Researcher: The target is a DUF4873 domain-containing protein from Nocardiopsis, and the binder is an antibody Fv.

The target sequence: MSGMGDDEEEYRGPVTLVFDGRPVEAEAFIAGHFDPLTGAYAWVGRVGPHPGVAAEYDAGNTAVLVRTPEGHEGAGRLTDRNVWGGHRLQGTGAPPFAVPVVDPAED

The starting design: VH: EVQLVESGGGLVQPGGSLRLSCAASGFTLRNTDLHWVRQATGKGLEWVSGIDPLGTTAYPDSVKGRFTISRENAKNSLYLQMNSLRAGDTAVYYCAREFNDINLILFPMDVWGQGTTVTVSS VL: DIQMTQSPSTLSASVGDRVTITCRASQSVSNEQAWYQQKPGKAPKLLIYKASNLLSGVPSRFSGSGSGTEFTLTISSLQPDDFATYYCKQHNRTGTFGQGTKVEIK

Backbone model:
């Protein structure tokens, strides 16, 4: 459990997953936080079951650009399929959602 | 410390219903994958349901249509509604989580509860 | 559904023995396979994830290998604490467990 208050940022809703220029619309849950051990922002998520995403994953196309409706983008990868037929997603660096800027010096 | 604690097991007649609960402490359920796994006396482990943070659920054919998994994030709790119970559902029921740590490492079912016993007997 | 078949079902061994348990998947699960240890009256414990990665705190005498359809758990020198039942599990799709391998004292 994180300390006082929850420092994690998250996004739950529609995303566009772009595989080598091929867009797929899906639902996702993504959460992230700054990792003090690596000094980088880290994010992880779930993509709900989707035939187009499954086809890309099965073909070995796991590198993905994740775009949310507000226009934020994050580079990530699909890491495995889960028991629900969905796929796990992870990335480092800029997440595909707005990080609150109440603390402008994240570092 | 990270814990899962099951409750709600008991003795029930065939055709009856029972609702299991699993309370989490030391972590937030909201962002985790959660599972129910059962084990009959002297038998192996059998996965019986899962639910992800998006609310997607899954069941094997042996329980599909009879069991319903749900989560209540505000109470940090997982549930299993079991209907139309049969003698073959007699088992210890465990809840378990899948965890992603801060380094993005996925640990499949790394934390389990102690189990709660369901006995279906006429 | 993906069937996971463990071999052997029961294994008798002495302290110090090298123990090998195998697990076969009915179709490829890539490296999405794990091993669990369970003692009587206790919940299972995760030992190895992604076929070969040792969970922190698990003794180095445990190792896992394999990919696709064939997976192996090895205990290089069996200790008294290692007498237990071991389960393999795939998590590529609907999570299925093998039937278990009981390691008993000879």
């Amino acid at each position: 459990m994180s300390g006082m208050g929850d420092d994690e940022e998250e996004y739950r809703g529609p995303v566009t997953l772009v595989f080598d220029g091929r867009p797929v619309e899906a639902e996702a849950f993504i959460a992230g936080h700054f990792d003090p051990l690596t000094g980088a922002y880290a994010w992880v998520g779930r993509v709900g079951p989707h035939p187009g995403v499954a086809a890309e994953y099965d073909a070995g196309n796991t590198a993905v650009l994740v775009r949310t409706p507000e226009g934020h983008e994050g580079a990530g990868r699909l890491t495995d399929r889960n028991v629900w037929g969905g796929h796990r997603l992870q990335g480092t660096g800029a997440p595909p959602f707005a990080v609150p800027v109440v603390d402008p010096a994240e570092d | 410390e990270v814990q899962l604690v099951e409750s709600g097991g008991g003795l029930v007649q065939p055709g009856g219903s029972l609702r299991l609960s699993c309370a989490a402490s030391g972590f937030t359920l909201r962002n985790t994958d959660l599972h129910w796994v059962r084990q009959a006396t002297g038998k192996g482990l059998e996965w019986v349901s899962g639910i992800d943070p998006l609310g997607t659920t899954a069941y094997p054919d042996s329980v599909k249509g009879r069991f319903t998994i749900s989560r209540e994030n505000a109470k940090n709790s997982l549930y299993l509604q079991m209907n139309s119970l049969r003698a073959g559902d007699t088992a210890v029921y465990y809840c378990a989580r899948e965890f992603n740590d801060i380094n993005l490492i996925l640990f499949p079912m790394d934390v389990w509860g102690q189990g709660t016993t369901v006995t279906v007997s006429s | 559904d993906i069937q996971m078949t463990q071999s052997p079902s029961t294994l008798s061994a002495s302290v110090g023995d090298r123990v090998t348990i195998t697990c076969r998947a009915s179709q490829s699960v890539s490296n999405e396979q794990a091993w669990y240890q369970q003692k009587p009256g206790k919940a299972p414990k995760l030992l190895i994830y992604k076929a070969s990665n040792l969970l922190s705190g698990v003794p180095s005498r445990f190792s896992g290998s394999g990919s696709g359809t064939e997976f192996t758990l090895t205990i290089s020198s069996l200790q008294p604490d290692d007498f237990a039942t071991y389960y393999c599990k795939q998590h590529n799709r609907t999570g299925t467990f093998g039937q278990g391998t009981k390691v008993e004292i000879k």

How does the design sit on the target?

Modeller: All structures and binding outcomes here are computed predictions, not measurements. H: and L: mark the antibody's heavy and light chains, target residues have no prefix, and numbering is sequential along each chain.

The heavy chain makes most of the contacts. H:D33, H:H35, H:D52 and H:T56 gather around the loop residue W84, and H:D33 also forms salt bridges with R46 and R88. On the target's strands, H:N31, H:P53 and H:L54 cover A28, F29 and R46, while H:R30 pairs with E10. CDR-H3 adds hydrophobic contacts around H33 and V44.

Researcher: What does E to V at position L:32 do?

Modeller: The modelled interface is essentially unchanged. This CDR-L1 glutamate sits near the similarly charged D80. Valine removes that potential repulsion but finds no stable contact, so the starting design remains the running best.

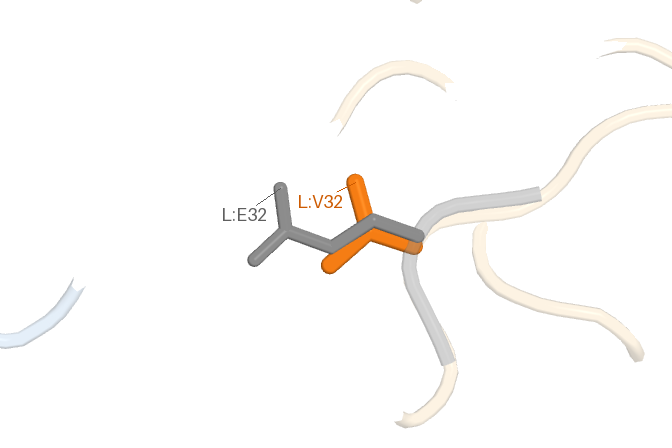
E to V at L:32, with the old binder laid onto the new pose, the old side chain gray and the new orange; target residues, blue in other close-ups, are too distant to appear. Dashes in these pictures mark polar contacts in a single prediction; the text follows the consensus of the predictions, so the two can differ.

Researcher: And N to D at position L:92?

Modeller: The modelled interface holds level, and the substitution is dropped. The CDR-L3 asparagine only grazes R81, and aspartate brushes R81, N82 and V83 without forming a salt bridge.

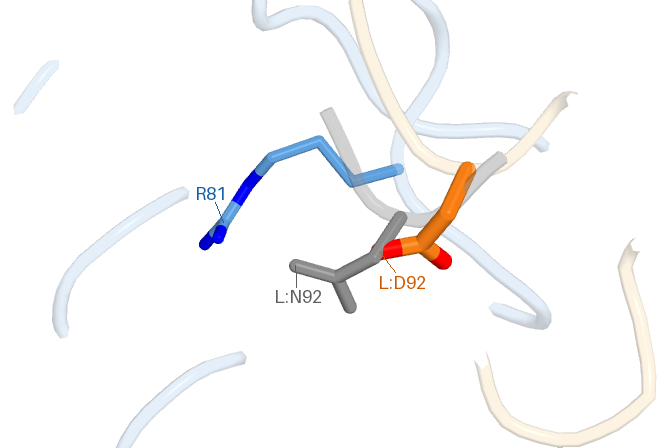
N to D at L:92, beside target R81.

Researcher: How about L to R at position H:54?

Modeller: The modelled interface deteriorates. Leucine in CDR-H2 rests against A28 and R46, whereas the arginine mutant cannot be placed reliably. A long, positive side chain may be unwelcome so near R46. Leucine stays.

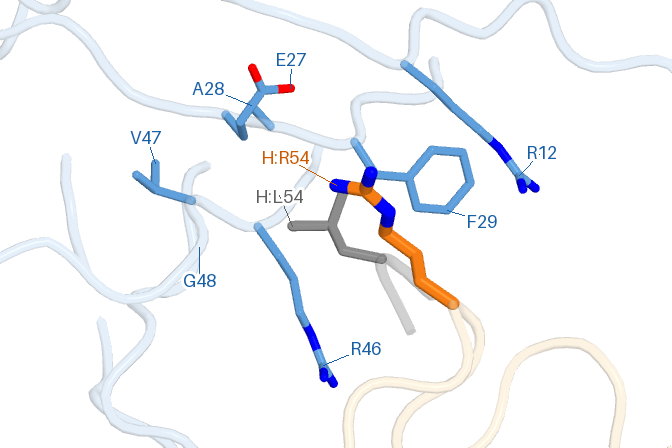
L to R at H:54, with target R12, E27, A28, F29 and R46.

Researcher: What comes of I to M at position H:51?

Modeller: It makes no real difference to the modelled interface. Both residues merely skim W84 from CDR-H2, so methionine's flexibility seems to have little to exploit, and isoleucine is retained.

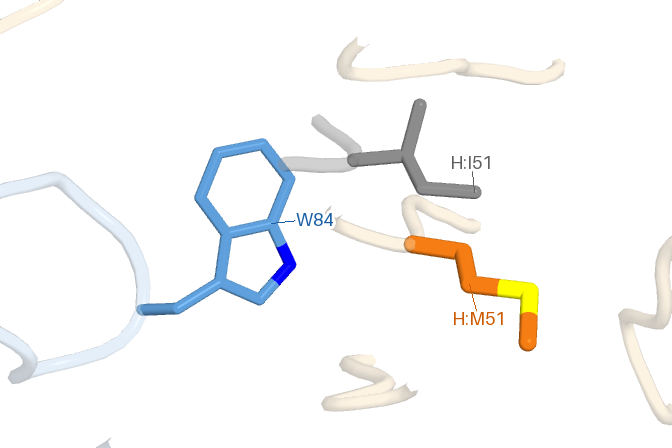
I to M at H:51, near target W84.

Researcher: What about T to I at position H:56?

Modeller: The modelled interface stays about the same. Either CDR-H2 residue lies against P49 and W84 and hydrogen-bonds to W84 through its backbone. Threonine remains, though its hydroxyl appears dispensable.

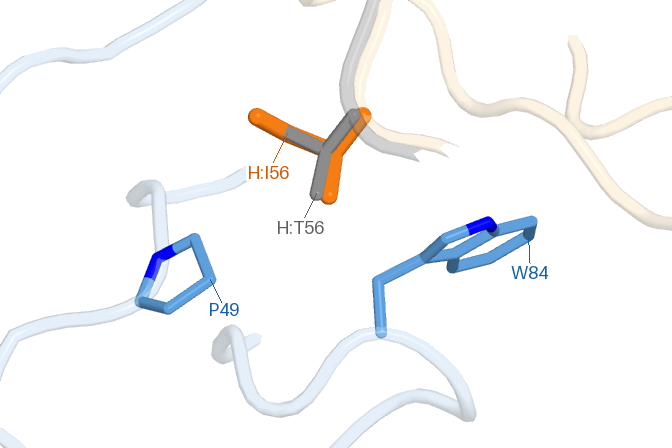
T to I at H:56, with target P49 and W84.

Researcher: And T to Y at position H:56?

Modeller: The modelled interface improves. Tyrosine preserves threonine's contacts, extends the packing to G48 and forms a hydrogen bond to E27. Nearby, H:L54 also settles against E27. The ring probably helps by covering more of the G48 and P49 loop while carrying a hydroxyl farther than threonine can. This mutant becomes the running best.

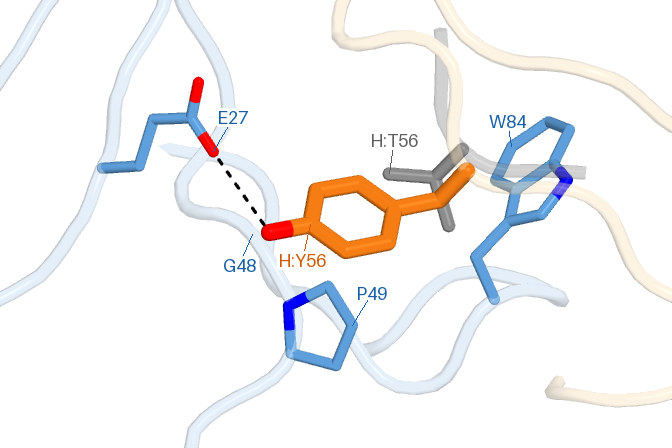
T to Y at H:56, with target E27, G48, P49 and W84.

Researcher: What happens with D to K at position H:52?

Modeller: The modelled interface deteriorates sharply. This CDR-H2 aspartate sits against W84, and with lysine no dependable binding arrangement emerges. Greater length and a reversed charge near R46 are both plausible causes.

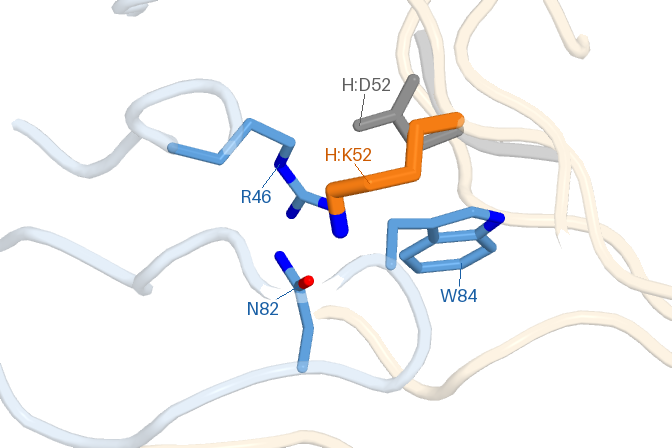
D to K at H:52, with the mutant laid onto the earlier pose beside target R46, N82 and W84.

Researcher: And D to Y at position H:52?

Modeller: Again there is a large deterioration in the modelled interface. An aromatic ring might in principle stack on W84, but aspartate's contact gives way to an uncertain pose. Tyrosine is neutral, so positive charge cannot explain both results. Aspartate stays.

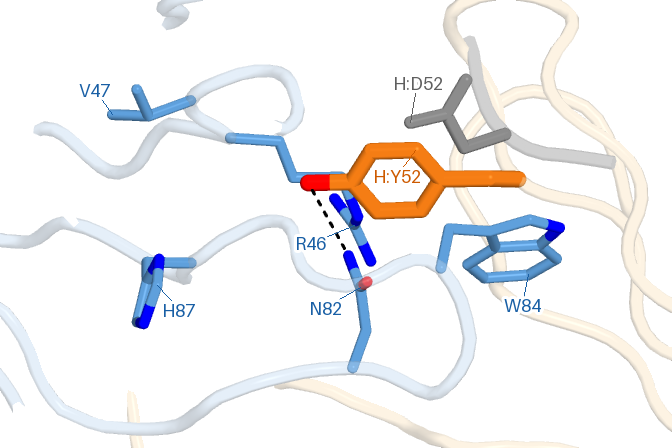
D to Y at H:52, among target R46, V47, N82, W84 and H87.

Researcher: What does E to K at position L:32 give?

Modeller: The modelled interface is much as before. A salt bridge with D80 replaces the like-charge contact, H:L54 gains packing against R46, and L:T94 meets V83. These favorable-looking contacts bring no evident benefit, and lysine is not carried forward.

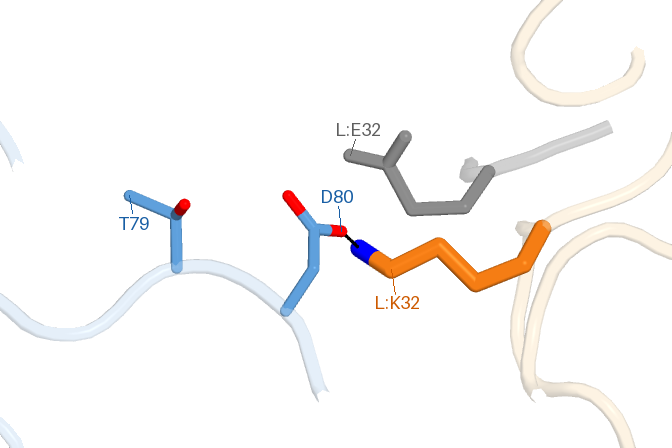
E to K at L:32, with target T79 and D80.

Researcher: How does D to M at position H:52 fare?

Modeller: The modelled interface deteriorates severely. Where aspartate nestles against W84, even flexible methionine leaves the complex without a trustworthy pose. Lysine, tyrosine and methionine are all larger and lack the negative charge, so the site may need compactness, acidity or both. The running best keeps aspartate.

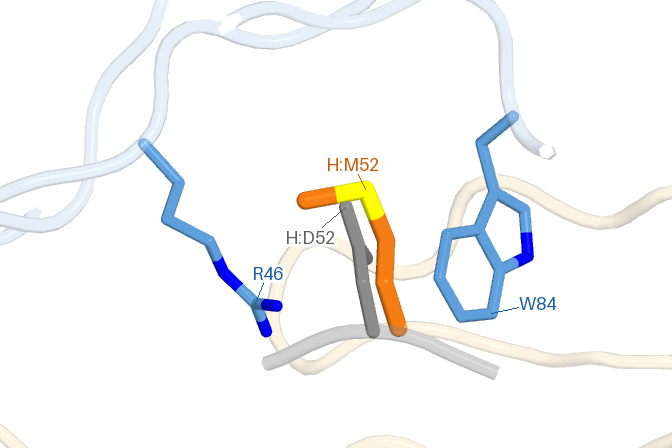
D to M at H:52, with target R46 and W84.

Researcher: What about L to Y at position H:54?

Modeller: With this mutant the modelled interface deteriorates. Leucine in the running best touches E27, A28 and F29. Tyrosine keeps the latter two and hydrogen-bonds to their backbone, but H:P53 loses its packing on F29 and H:Y56 its bond to E27. Together with the arginine result, this suggests that larger, more polar side chains fit poorly here, so leucine remains.

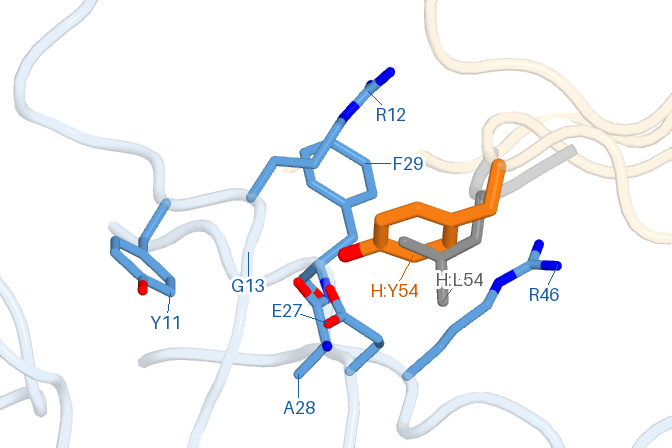
L to Y at H:54, with target R12, E27, A28, F29 and R46.

Researcher: And P to L at position H:53?

Modeller: The modelled interface improves greatly. Like proline, leucine at this CDR-H2 position lies against F29 and R46 and bonds to R12 through its backbone. The pose shifts, however: H:N31 gains a hydrogen bond to E10, while H:E98 loses a salt bridge with R88. Leucine may fill the space better or free the backbone from proline's constraint, but the contacts alone do not explain so large a gain. This mutant, which also carries H:Y56, is now the running best.

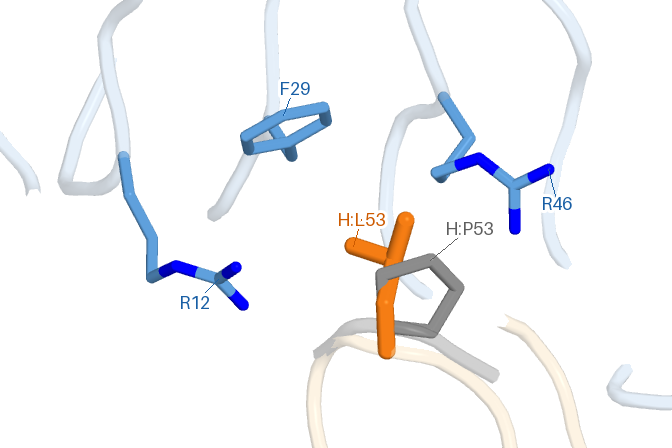
P to L at H:53, with target R12, F29 and R46.

Researcher: What follows from N to I at position H:31?

Modeller: The modelled interface deteriorates. This CDR-H1 asparagine hydrogen-bonds to E10 and R12 while touching F29. Isoleucine keeps F29 and reaches M4, but its side chain cannot form those bonds, and the link from H:Y56 to E27 also goes. The charged patch seems to prefer a polar partner, and asparagine is kept.

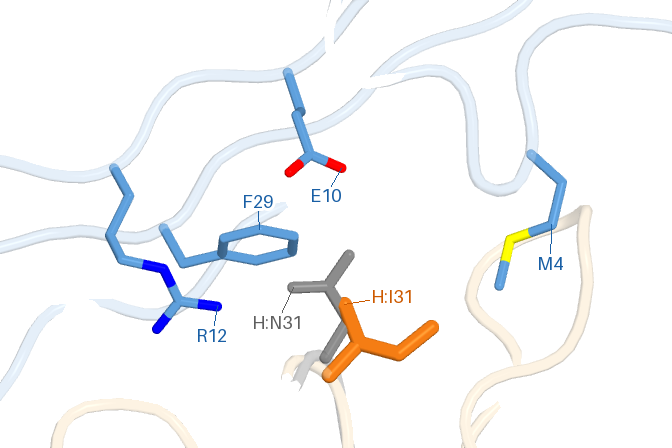
N to I at H:31, with target M4, E10, R12 and F29.

Researcher: What does E to K at position L:32 do in this running best?

Modeller: Once more the modelled interface holds steady. Lysine turns the like-charge pairing with D80 into a salt bridge, and H:F99 picks up G3, while H:L54 and H:Y56 lose their interactions with E27. Gains and losses may cancel, and glutamate stays.

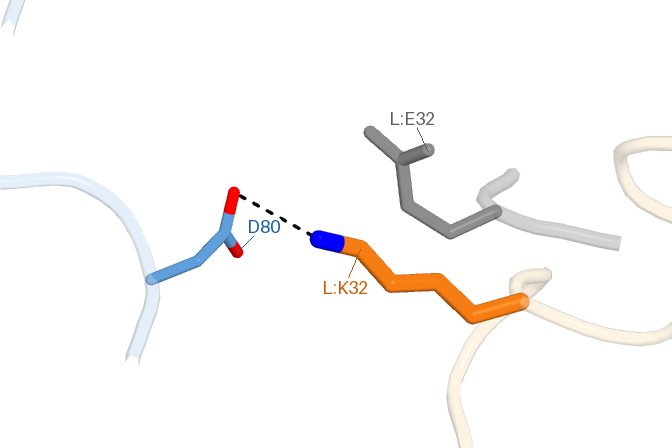
E to K at L:32, beside target D80.

Researcher: How about I to Y at position H:105?

Modeller: No appreciable change shows in the modelled interface. Neither CDR-H3 residue holds a lasting contact with the target, which probably explains the indifference. Elsewhere, L:K50 comes near the similarly charged R88. The substitution is set aside.

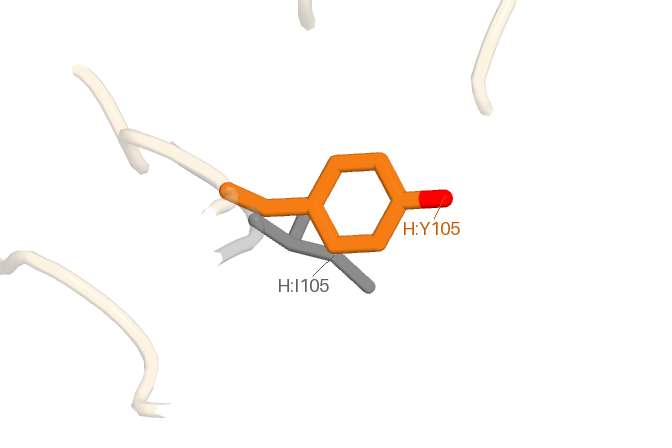
I to Y at H:105, with no target residue near enough to draw.

Researcher: And R to N at position L:93?

Modeller: The modelled interface neither improves nor deteriorates noticeably. The CDR-L3 arginine makes glancing contact with R81 and V83. Asparagine gives a hydrogen bond between its backbone and that of V83, to no clear advantage, so arginine remains.

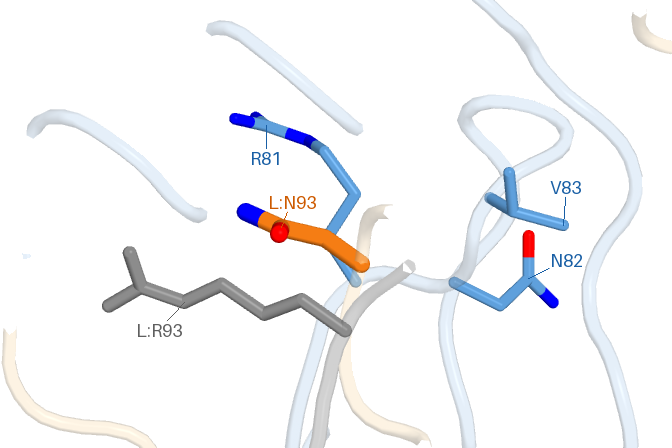
R to N at L:93, with target R81, N82 and V83.

Researcher: What happens with Y to A at position H:56?

Modeller: The modelled interface deteriorates, so tyrosine stays. Alanine retains the P49 and W84 contacts but reaches neither G48 nor E27. H:L54 also loses E27 and H:A58 loses W84, although H:N100 gains a hydrogen bond to R46. Tyrosine's reach seems to supply what alanine, threonine and isoleucine lack. Its E27 bond may be only part of that, since the second L:K32 mutant loses it without a net penalty.

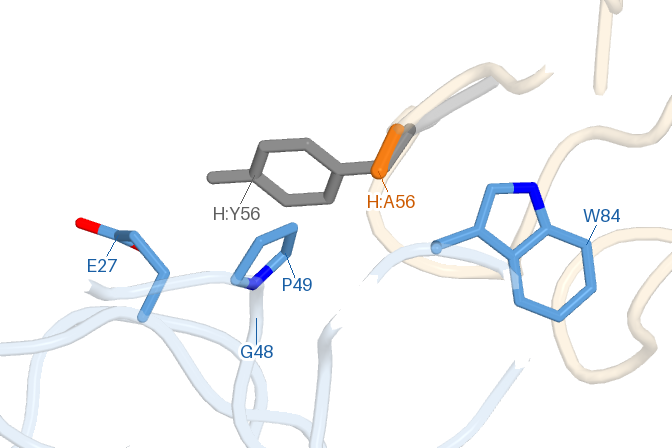
Y to A at H:56, with target E27, G48, P49 and W84.

Researcher: Which design comes out best overall?

Modeller: The one combining T to Y at position H:56 with P to L at position H:53. Its modelled interface is greatly improved over the start and is predicted with confidence.

Its sequence: VH: EVQLVESGGGLVQPGGSLRLSCAASGFTLRNTDLHWVRQATGKGLEWVSGIDLLGYTAYPDSVKGRFTISRENAKNSLYLQMNSLRAGDTAVYYCAREFNDINLILFPMDVWGQGTTVTVSS VL: DIQMTQSPSTLSASVGDRVTITCRASQSVSNEQAWYQQKPGKAPKLLIYKASNLLSGVPSRFSGSGSGTEFTLTISSLQPDDFATYYCKQHNRTGTFGQGTKVEIK

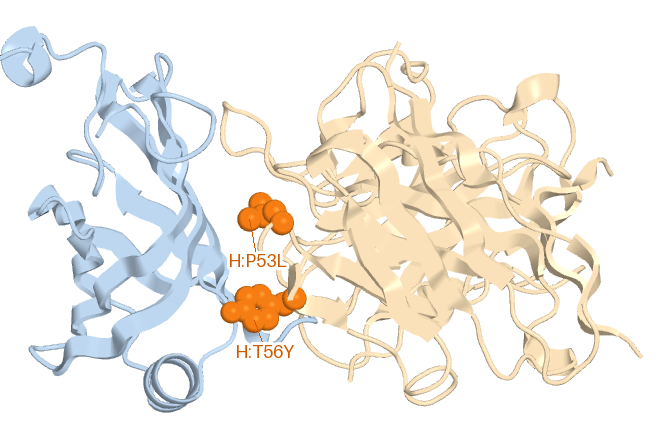
The whole final complex, with the target pale blue, the binder pale orange and the side chains that differ from the start, H:L53 and H:Y56, as orange spheres.

Researcher: What does this target want from a binder?

Modeller: The predictions favor a closely fitted CDR-H2 spanning W84 and the strands bearing F29 and R46. That means leucine at H:53 against F29 and R46, leucine at H:54 beside E27 and A28, and tyrosine at H:56, long enough to reach G48 and E27. They also favor small, acidic aspartate at H:52 against W84, and a hydrogen-bonding asparagine at H:31 facing E10 and R12. H:D33 pairs with R46, H:H35 touches W84, and H:I102 and H:L104 cover H33 and V44, though no substitution tests these.

The predictions argue most strongly against larger, non-acidic residues at H:52, and also against arginine or tyrosine at H:54, hydrophobic isoleucine at H:31 and trimming H:56 to alanine. Substitutions at the margins, at H:51, H:105 and the light-chain positions tried, leave predicted binding about the same, even when they add a salt bridge or a hydrogen bond.